# Editing a nanobody against a Lactobacillus DNA-packaging protein

Our target is a DNA-packaging protein from Lactobacillus, or possibly one domain of it. The site spans helices and loops, mixing aromatic and aliphatic side chains with polar and acidic ones.

Here is the target: MSQAIGYGNQDQILNRKSLAEYFHVSPNSIDDWVNLGMPYIQLSKTKRFSTKSALKWLHGHEETKQNKKRPIHVINE

And here is our starting binder, a nanobody of 120 residues: QVQLQESGGGLVQAGGSLRLSCAASGSISRIISADWDRQAPGKQRELVATIYPNGDAEYADSVKGRFTISRDNAKNTVYLQMNSLKPEDTAVYYCNALILLSRIRGRTYWGQGTQVTVSS

Here is the predicted structure of the unmutated complex.
Amino acid sequence: MSQAIGYGNQDQILNRKSLAEYFHVSPNSIDDWVNLGMPYIQLSKTKRFSTKSALKWLHGHEETKQNKKRPIHVINE
Amino acid sequence: QVQLQESGGGLVQAGGSLRLSCAASGSISRIISADWDRQAPGKQRELVATIYPNGDAEYADSVKGRFTISRDNAKNTVYLQMNSLKPEDTAVYYCNALILLSRIRGRTYWGQGTQVTVSS
């Protein structure tokens, strides 16, 4: 469990371009991550992304590849 | 191959300052996010600070207002500026970072830790 206080990173709901800017990656990276299973919110013909969900997915996606049997939350105890 | 290396630890008097560095070496695309943790003898490891992909930061209550996490993307380095140090800040400090190795491949890496000792 973290005891962090303050104004930490609030969850933001961003479009593809803004999410790419948030992570400092190209928008093509967002497309690739969606194809790999990154969650999104479908709004009619567009997608929106939660920054917290995307970051959590990136952590879990990487940990699943490296440690297939461990839960994502081992570090938080 | 990628490695994280902490530096900047040492012995300092209470009230003093130290700046820790966590440098990523090897072929990486970028650091996405990073944490500093610490572990004092006989205590559980605790999260000290987090820097998020956009540069926002979060801190443990015990260090808020005294510590600042930051990042230099050009140098692939994360910093922890520690001011107004107290004896209870004595611990081994570890960095860990979510790093993109390519457009679709990322991994979390851990450093070996650096000792910080604050004398009264």
């Amino acid at each position: 469990m973290s005891q962090a206080i303050g104004y930490g990173n609030q969850d933001q709901i961003l479009n593809r371009k803004s999410l790419a800017e948030y992570f400092h990656v190209s928008p093509n990276s967002i497309d690739d991550w969606v194809n790999l299973g990154m969650p999104y919110i479908q709004l009619s013909k567009t997608k929106r992304f939660s920054t917290k969900s995307a970051l959590k997915w990136l952590h879990g996606h990487e940990e699943t590849k490296q440690n297939k049997k461990r839960p994502i939350h081992v570090i938080n105890e | 191959q990628v490695q994280l290396q902490e530096s900047g630890g040492g012995l300092v008097q209470a009230g003093g300052s130290l700046r820790l560095s966590c440098a990523a070496s090897g072929s990486i695309s970028r650091i996405i996010s990073a944490d500093w943790d610490r572990q004092a003898p006989g205590k559980q490891r605790e999260l000290v600070a987090t820097i998020y992909p956009n540069g926002d930061a979060e801190y443990a209550d015990s260090v808020k207002g005294r510590f600042t996490i930051s990042r230099d993307n050009a140098k692939n380095t994360v910093y922890l500026q520690m001011n107004s140090l107290k004896p209870e800040d004595t611990a081994v400090y570890y960095c860990n970072a979510l790093i993109l190795l390519s457009r679709i491949r990322g991994r979390t890496y851990w450093g070996q830790g650096t000792q910080v000792t604050v004398s009264s």

Numbering runs sequentially along each chain, without an antibody scheme. At the outset, the binder's CDR1 loop meets target F23 and H24, while CDR2 covers target G8, N9, Y22, F23 and L55. CDR3 reaches the target's helical residues S29, D32, W33, L36, L58 and H59.

All the structures and binding effects we discuss are computed, and none has been checked by experiment. We compare each mutant with the parent sequence, meaning the best design so far.

## N54L

We begin in CDR2 with N54L, which is predicted to diminish binding. Binder N54 rests against target Y22, whereas the leucine mutant cannot be placed reliably on the target. Leucine is similar in size but lacks the polar amide, which may matter for the loop's shape. We keep N54.

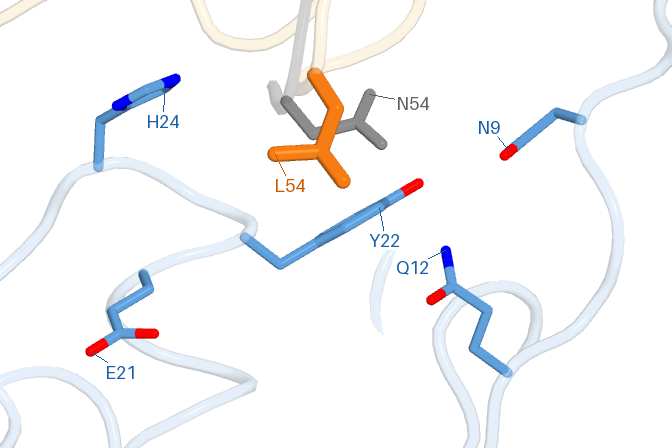
N54L near target E21, Y22 and H24, with the old side chain in gray, the new one in orange and target residues in blue. Each close-up shows one of several predicted models, with close polar atoms joined by dashes; the text follows the consensus of the predictions, so the two can differ.

## G106M

In CDR3, G106M is expected to enhance affinity. The glycine only grazes target E62. Methionine lies against target L58, H61 and E62, and its backbone hydrogen-bonds to that of target E63. A long, flexible side chain plausibly fills space that glycine leaves empty, outweighing a lost contact between binder L100 and target W33. This mutant becomes the parent sequence.

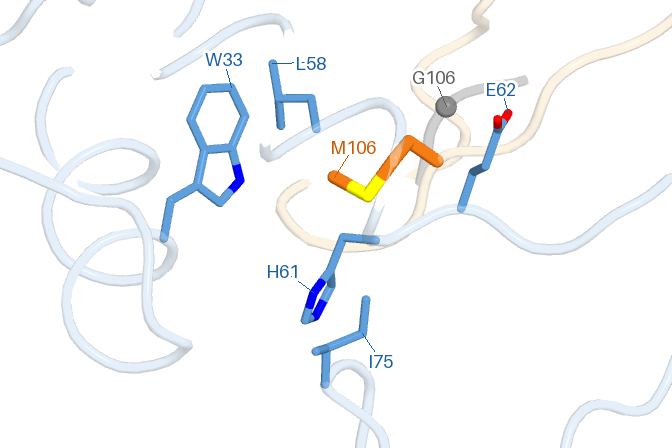
G106M among target W33, L58, H61 and E62.

## Y52T+S102H

The pair Y52T+S102H underperforms in silico. Binder Y52 contacts target N9 and L55, but the shorter threonine just brushes target Y22, and the binder shifts. Neither serine nor histidine at binder position 102 holds a lasting contact. Losing the aromatic ring is the likelier cause, though the edits are not separated, and we take neither forward.

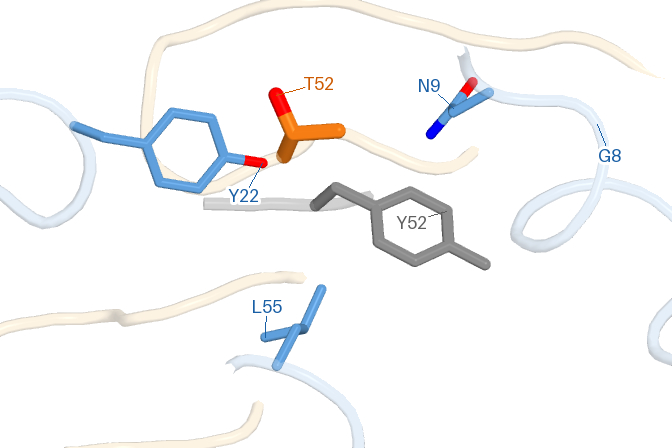
Y52T beside target G8, N9, Y22 and L55.

## L100K+R107Y

With L100K+R107Y, the modelled interface deteriorates sharply. In the parent sequence, binder L100 lightly touches target V25 and W33, and binder R107 leans on target K65. The mutant has no dependable placement. Putting a charge beside hydrophobic residues could be costly, but the tyrosine may contribute too. Both edits are dropped.

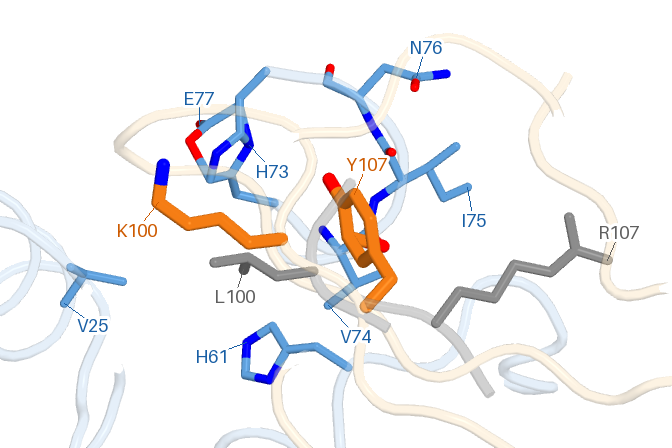
L100K+R107Y with target V25, H61, I75 and E77.

## R107D

R107D leaves predicted binding about the same. The binder trades its contact with target K65 for contacts with E63 and T64, including hydrogen bonds to T64, and binder L100 regains target W33. However, the aspartate sits near the like charge of target E62, which may cancel those gains. R107 stays.

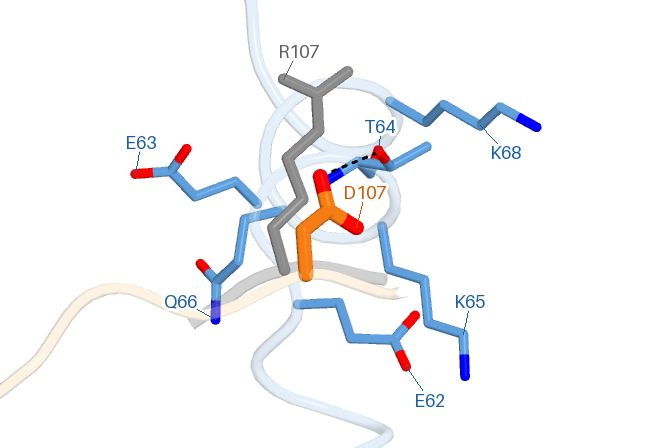
R107D alongside target E62, E63, T64 and K65.

## L98Y

L98Y is expected to reduce affinity. Binder L98 sits against target L58 and H59. Tyrosine keeps both, reaches target E62 and hydrogen-bonds to the backbone of target L58. These added contacts do not explain the loss, although the binder moves, perhaps to accommodate the ring and its hydroxyl. The parent sequence is unchanged.

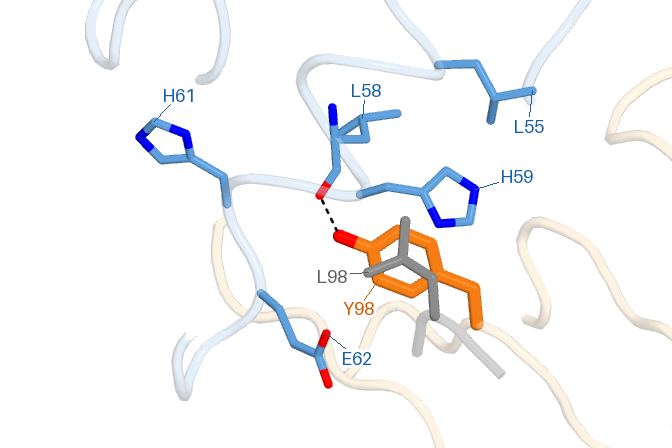
L98Y facing target L55, L58, H59 and E62.

## S102T+R103Q

Together, S102T+R103Q make little difference in silico. Binder position 102 still has no stable partner. Binder R103 forms a salt bridge with target D32; glutamine substitutes hydrogen bonds to target D32 and the backbone of N28, while preserving the backbone's bond to target W33. Neutral polar contacts apparently can stand in for the charge. Neither edit is retained.

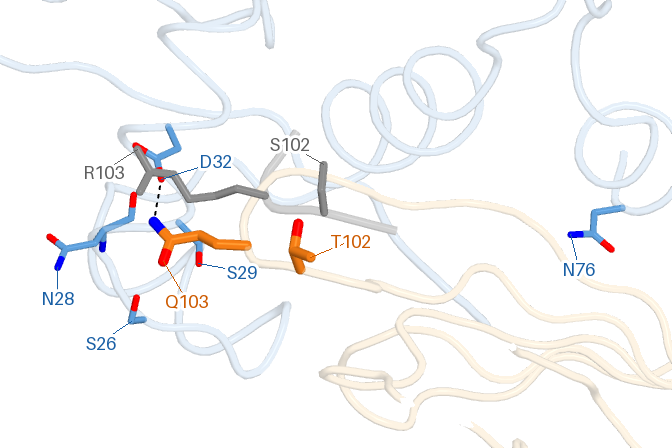
S102T+R103Q with target N28, S29 and D32.

## R30T+S33T

In CDR1, R30T+S33T is predicted to boost binding. Binder R30 contacts target H24 and hydrogen-bonds to its backbone, while T30 only skims target F23 and H24. Binder S33 hardly reaches the target, but T33 hydrogen-bonds to target H59.

Elsewhere, binder N73 and the P53 backbone gain hydrogen bonds to target H24, and binder L100 again meets target W33. The benefit could come from either threonine or from these rearrangements. Both edits enter the parent sequence.

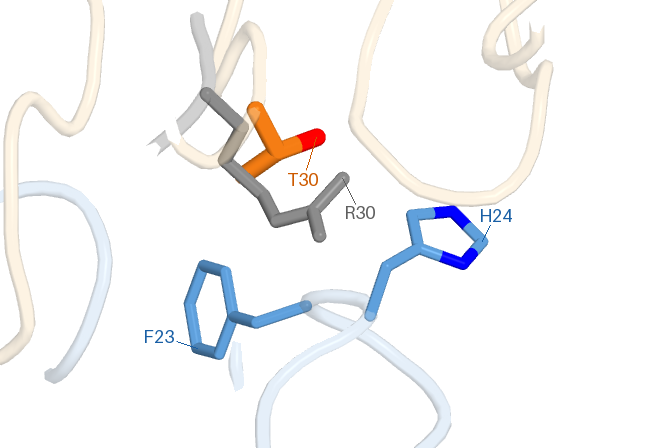
R30T next to target F23 and H24.

## P53Q

The P53Q mutant underperforms severely in silico. Binder P53 nestles among target Y22, F23 and L55, with a backbone hydrogen bond to target H24. With glutamine, no convincing arrangement emerges. A longer, polar side chain may not fit this close hydrophobic setting, so the edit is discarded.

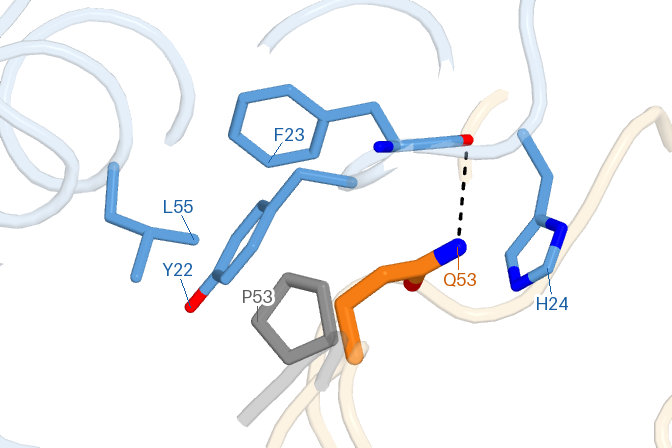
P53Q amid target Y22, F23, H24 and L55.

## L101Y

Expected affinity holds roughly steady with L101Y. The binder's leucine makes only glancing contact with target E63, and tyrosine adds a hydrogen bond to it. If that bond is exposed, competition from water could leave it little net value. We stay with leucine.

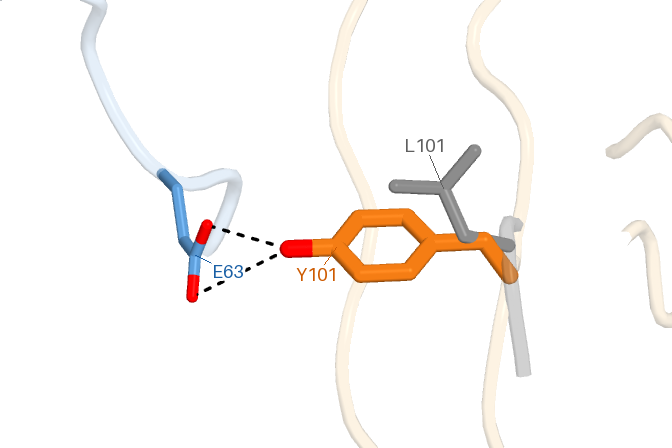
L101Y near target E63.

## R103S

R103S has no clear effect on predicted binding. The binder gives up its contact with target N28 and exchanges the salt bridge to target D32 for a hydrogen bond. Its backbone bond to target W33 survives. As with glutamine, a polar partner for D32 seems sufficient. R103 remains in the parent sequence.

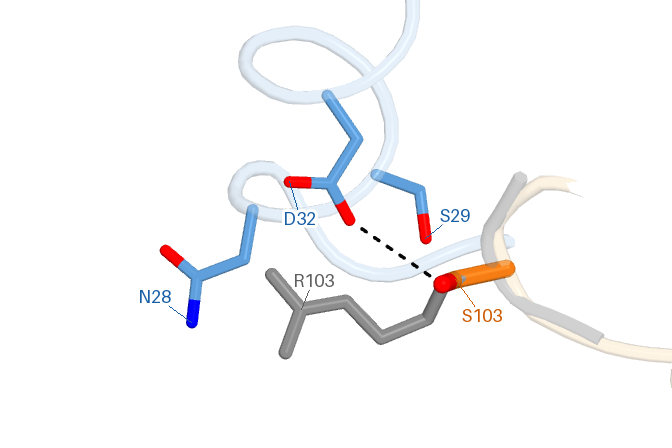
R103S beside target N28, S29 and D32.

## P53G+L98F

The double mutant P53G+L98F outperforms the parent sequence in silico. Binder G53 gives up proline's packing and its bond to target H24, forming a backbone-to-backbone hydrogen bond with target Y22. Binder F98 retains target L58, H59 and E62 and adds L55.

As the binder shifts, its T30 engages target H24, and its T33 exchanges the bond to target H59 for contact with L55. Binder I32 loses target L58, and binder Y52 no longer rests on target N9. Glycine may permit a closer backbone approach, while phenylalanine offers a ring without tyrosine's hydroxyl. We cannot divide the credit, and both edits go forward.

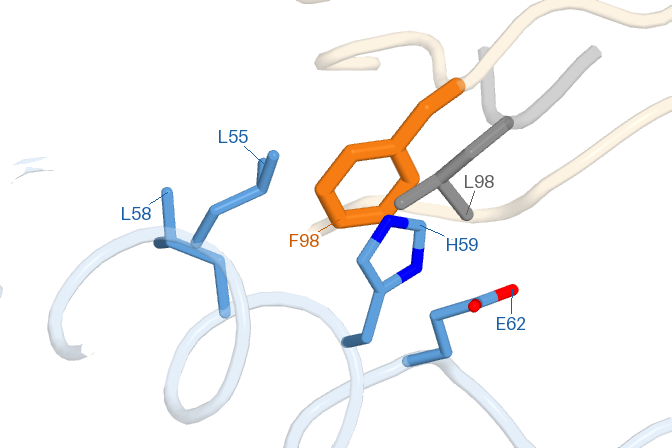
L98F against target L55, L58, H59 and E62.

## F98I

F98I is predicted to diminish binding greatly. Isoleucine holds target L58 and H59 but loses the ring's contacts with L55 and E62. The binder repositions: despite some new contacts, its L100 and R103 lose target W33, and its N54 loses a backbone bond to target E21. This suggests that the broad ring helps seat the whole binder in a way the smaller, branched side chain cannot. We keep F98.

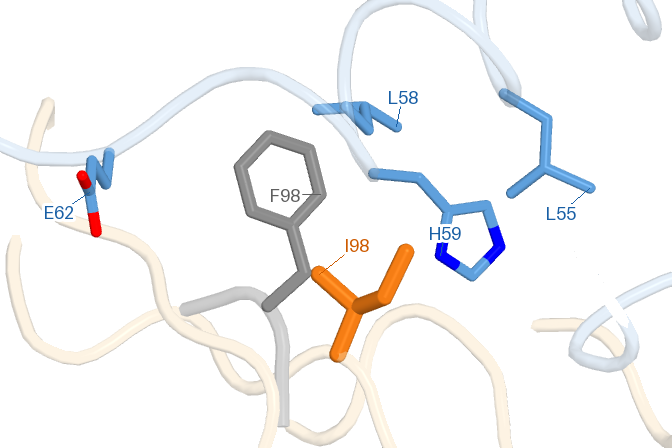
F98I with target L55, L58, H59 and E62.

## T108S

With T108S, the modelled interface fares about equally well. Although the binder shifts, threonine and serine both hydrogen-bond to target E62 through backbone and side chain. The methyl group therefore looks dispensable, but with no gain, T108 stays.

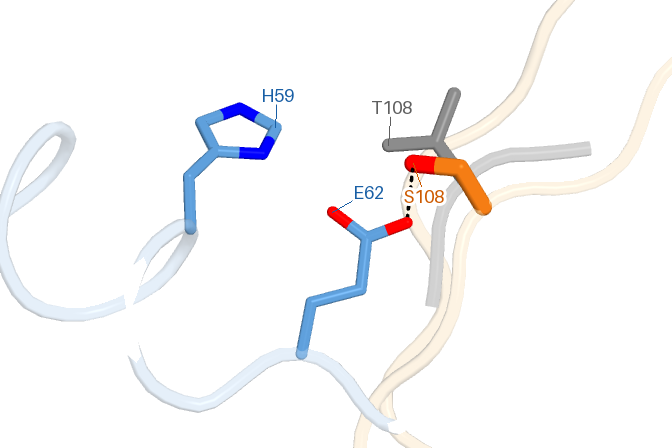
T108S near target H59 and E62.

## G53K+T108L

G53K+T108L is expected to reduce affinity substantially. Binder G53 bonds to the backbone of target Y22 and binder T108 to target E62, but the mutant's position is too uncertain to assign contacts. Lysine may crowd the interface, echoing glutamine at this position, and leucine removes a hydrogen-bonding hydroxyl. Either could be responsible, and neither is kept.

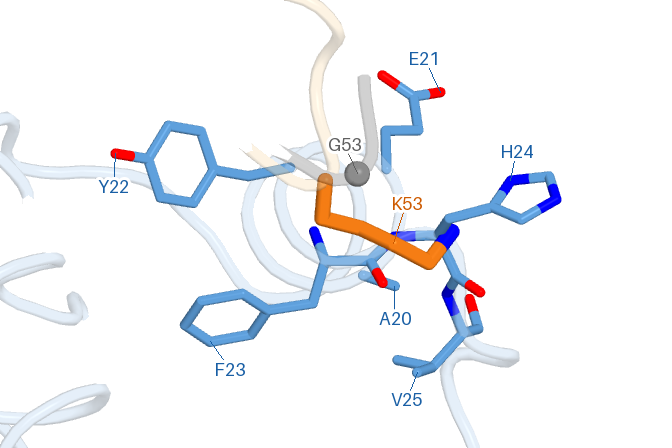
G53K laid onto the parent sequence's pose, near target E21, Y22, F23 and H24.

## N54D+I104V

The modelled interface deteriorates with N54D+I104V. Binder N54 touches target Y22 and bonds to the backbones of E21 and Y22; aspartate retains only the Y22 bond. Binder V104 keeps isoleucine's contact with target L36 and adds D32.

The binder also moves. Its E58 gains packing against target N9, but its T30 loses a bond to target H24, and its Y52 and G53 lose target Y22. A negative charge near target E21 may be unfavorable, though we cannot rule out the valine. Both edits are set aside.

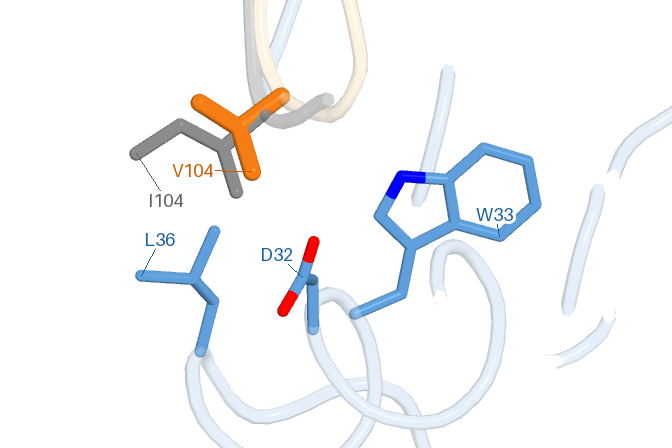
I104V beside target D32, W33 and L36.

## R30T+S33T+P53G+L98F+G106M

The best design overall carries these five edits. It far outperforms the starting nanobody in silico, and its interface is predicted with moderate confidence.

Here is its sequence: QVQLQESGGGLVQAGGSLRLSCAASGSISTIITADWDRQAPGKQRELVATIYGNGDAEYADSVKGRFTISRDNAKNTVYLQMNSLKPEDTAVYYCNAFILLSRIRMRTYWGQGTQVTVSS

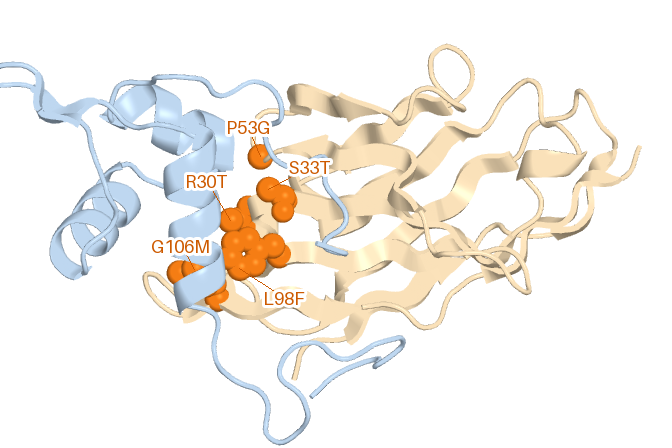
The final complex, with the target in pale blue, the binder in pale orange and side chains that differ from the start as orange spheres.

So what does this target want from a binder? The predictions favor hydrophobic coverage of its helices: binder F98 over target L55, L58 and H59, binder M106 against target W33 and L58, and binder L100 and I104 on target W33 and L36, respectively. Around target E21 to H24, they favor backbone pairing through binder G53 and N54, supported by aromatic Y52. Threonines at binder positions 30 and 33 are favored as a pair.

For target D32 and E62, polar partners appear to suit: arginine, glutamine or serine at binder position 103, and threonine or serine at 108. Extra hydrogen bonds alone need not raise predicted affinity.

In the binder, the predictions argue against glutamine at 53, leucine at 54, and tyrosine or isoleucine at 98. Less certainly, because the evidence comes from paired edits, they discourage charges at 53, 54 and 100, and removing the ring at 52 or the hydroxyl at 108.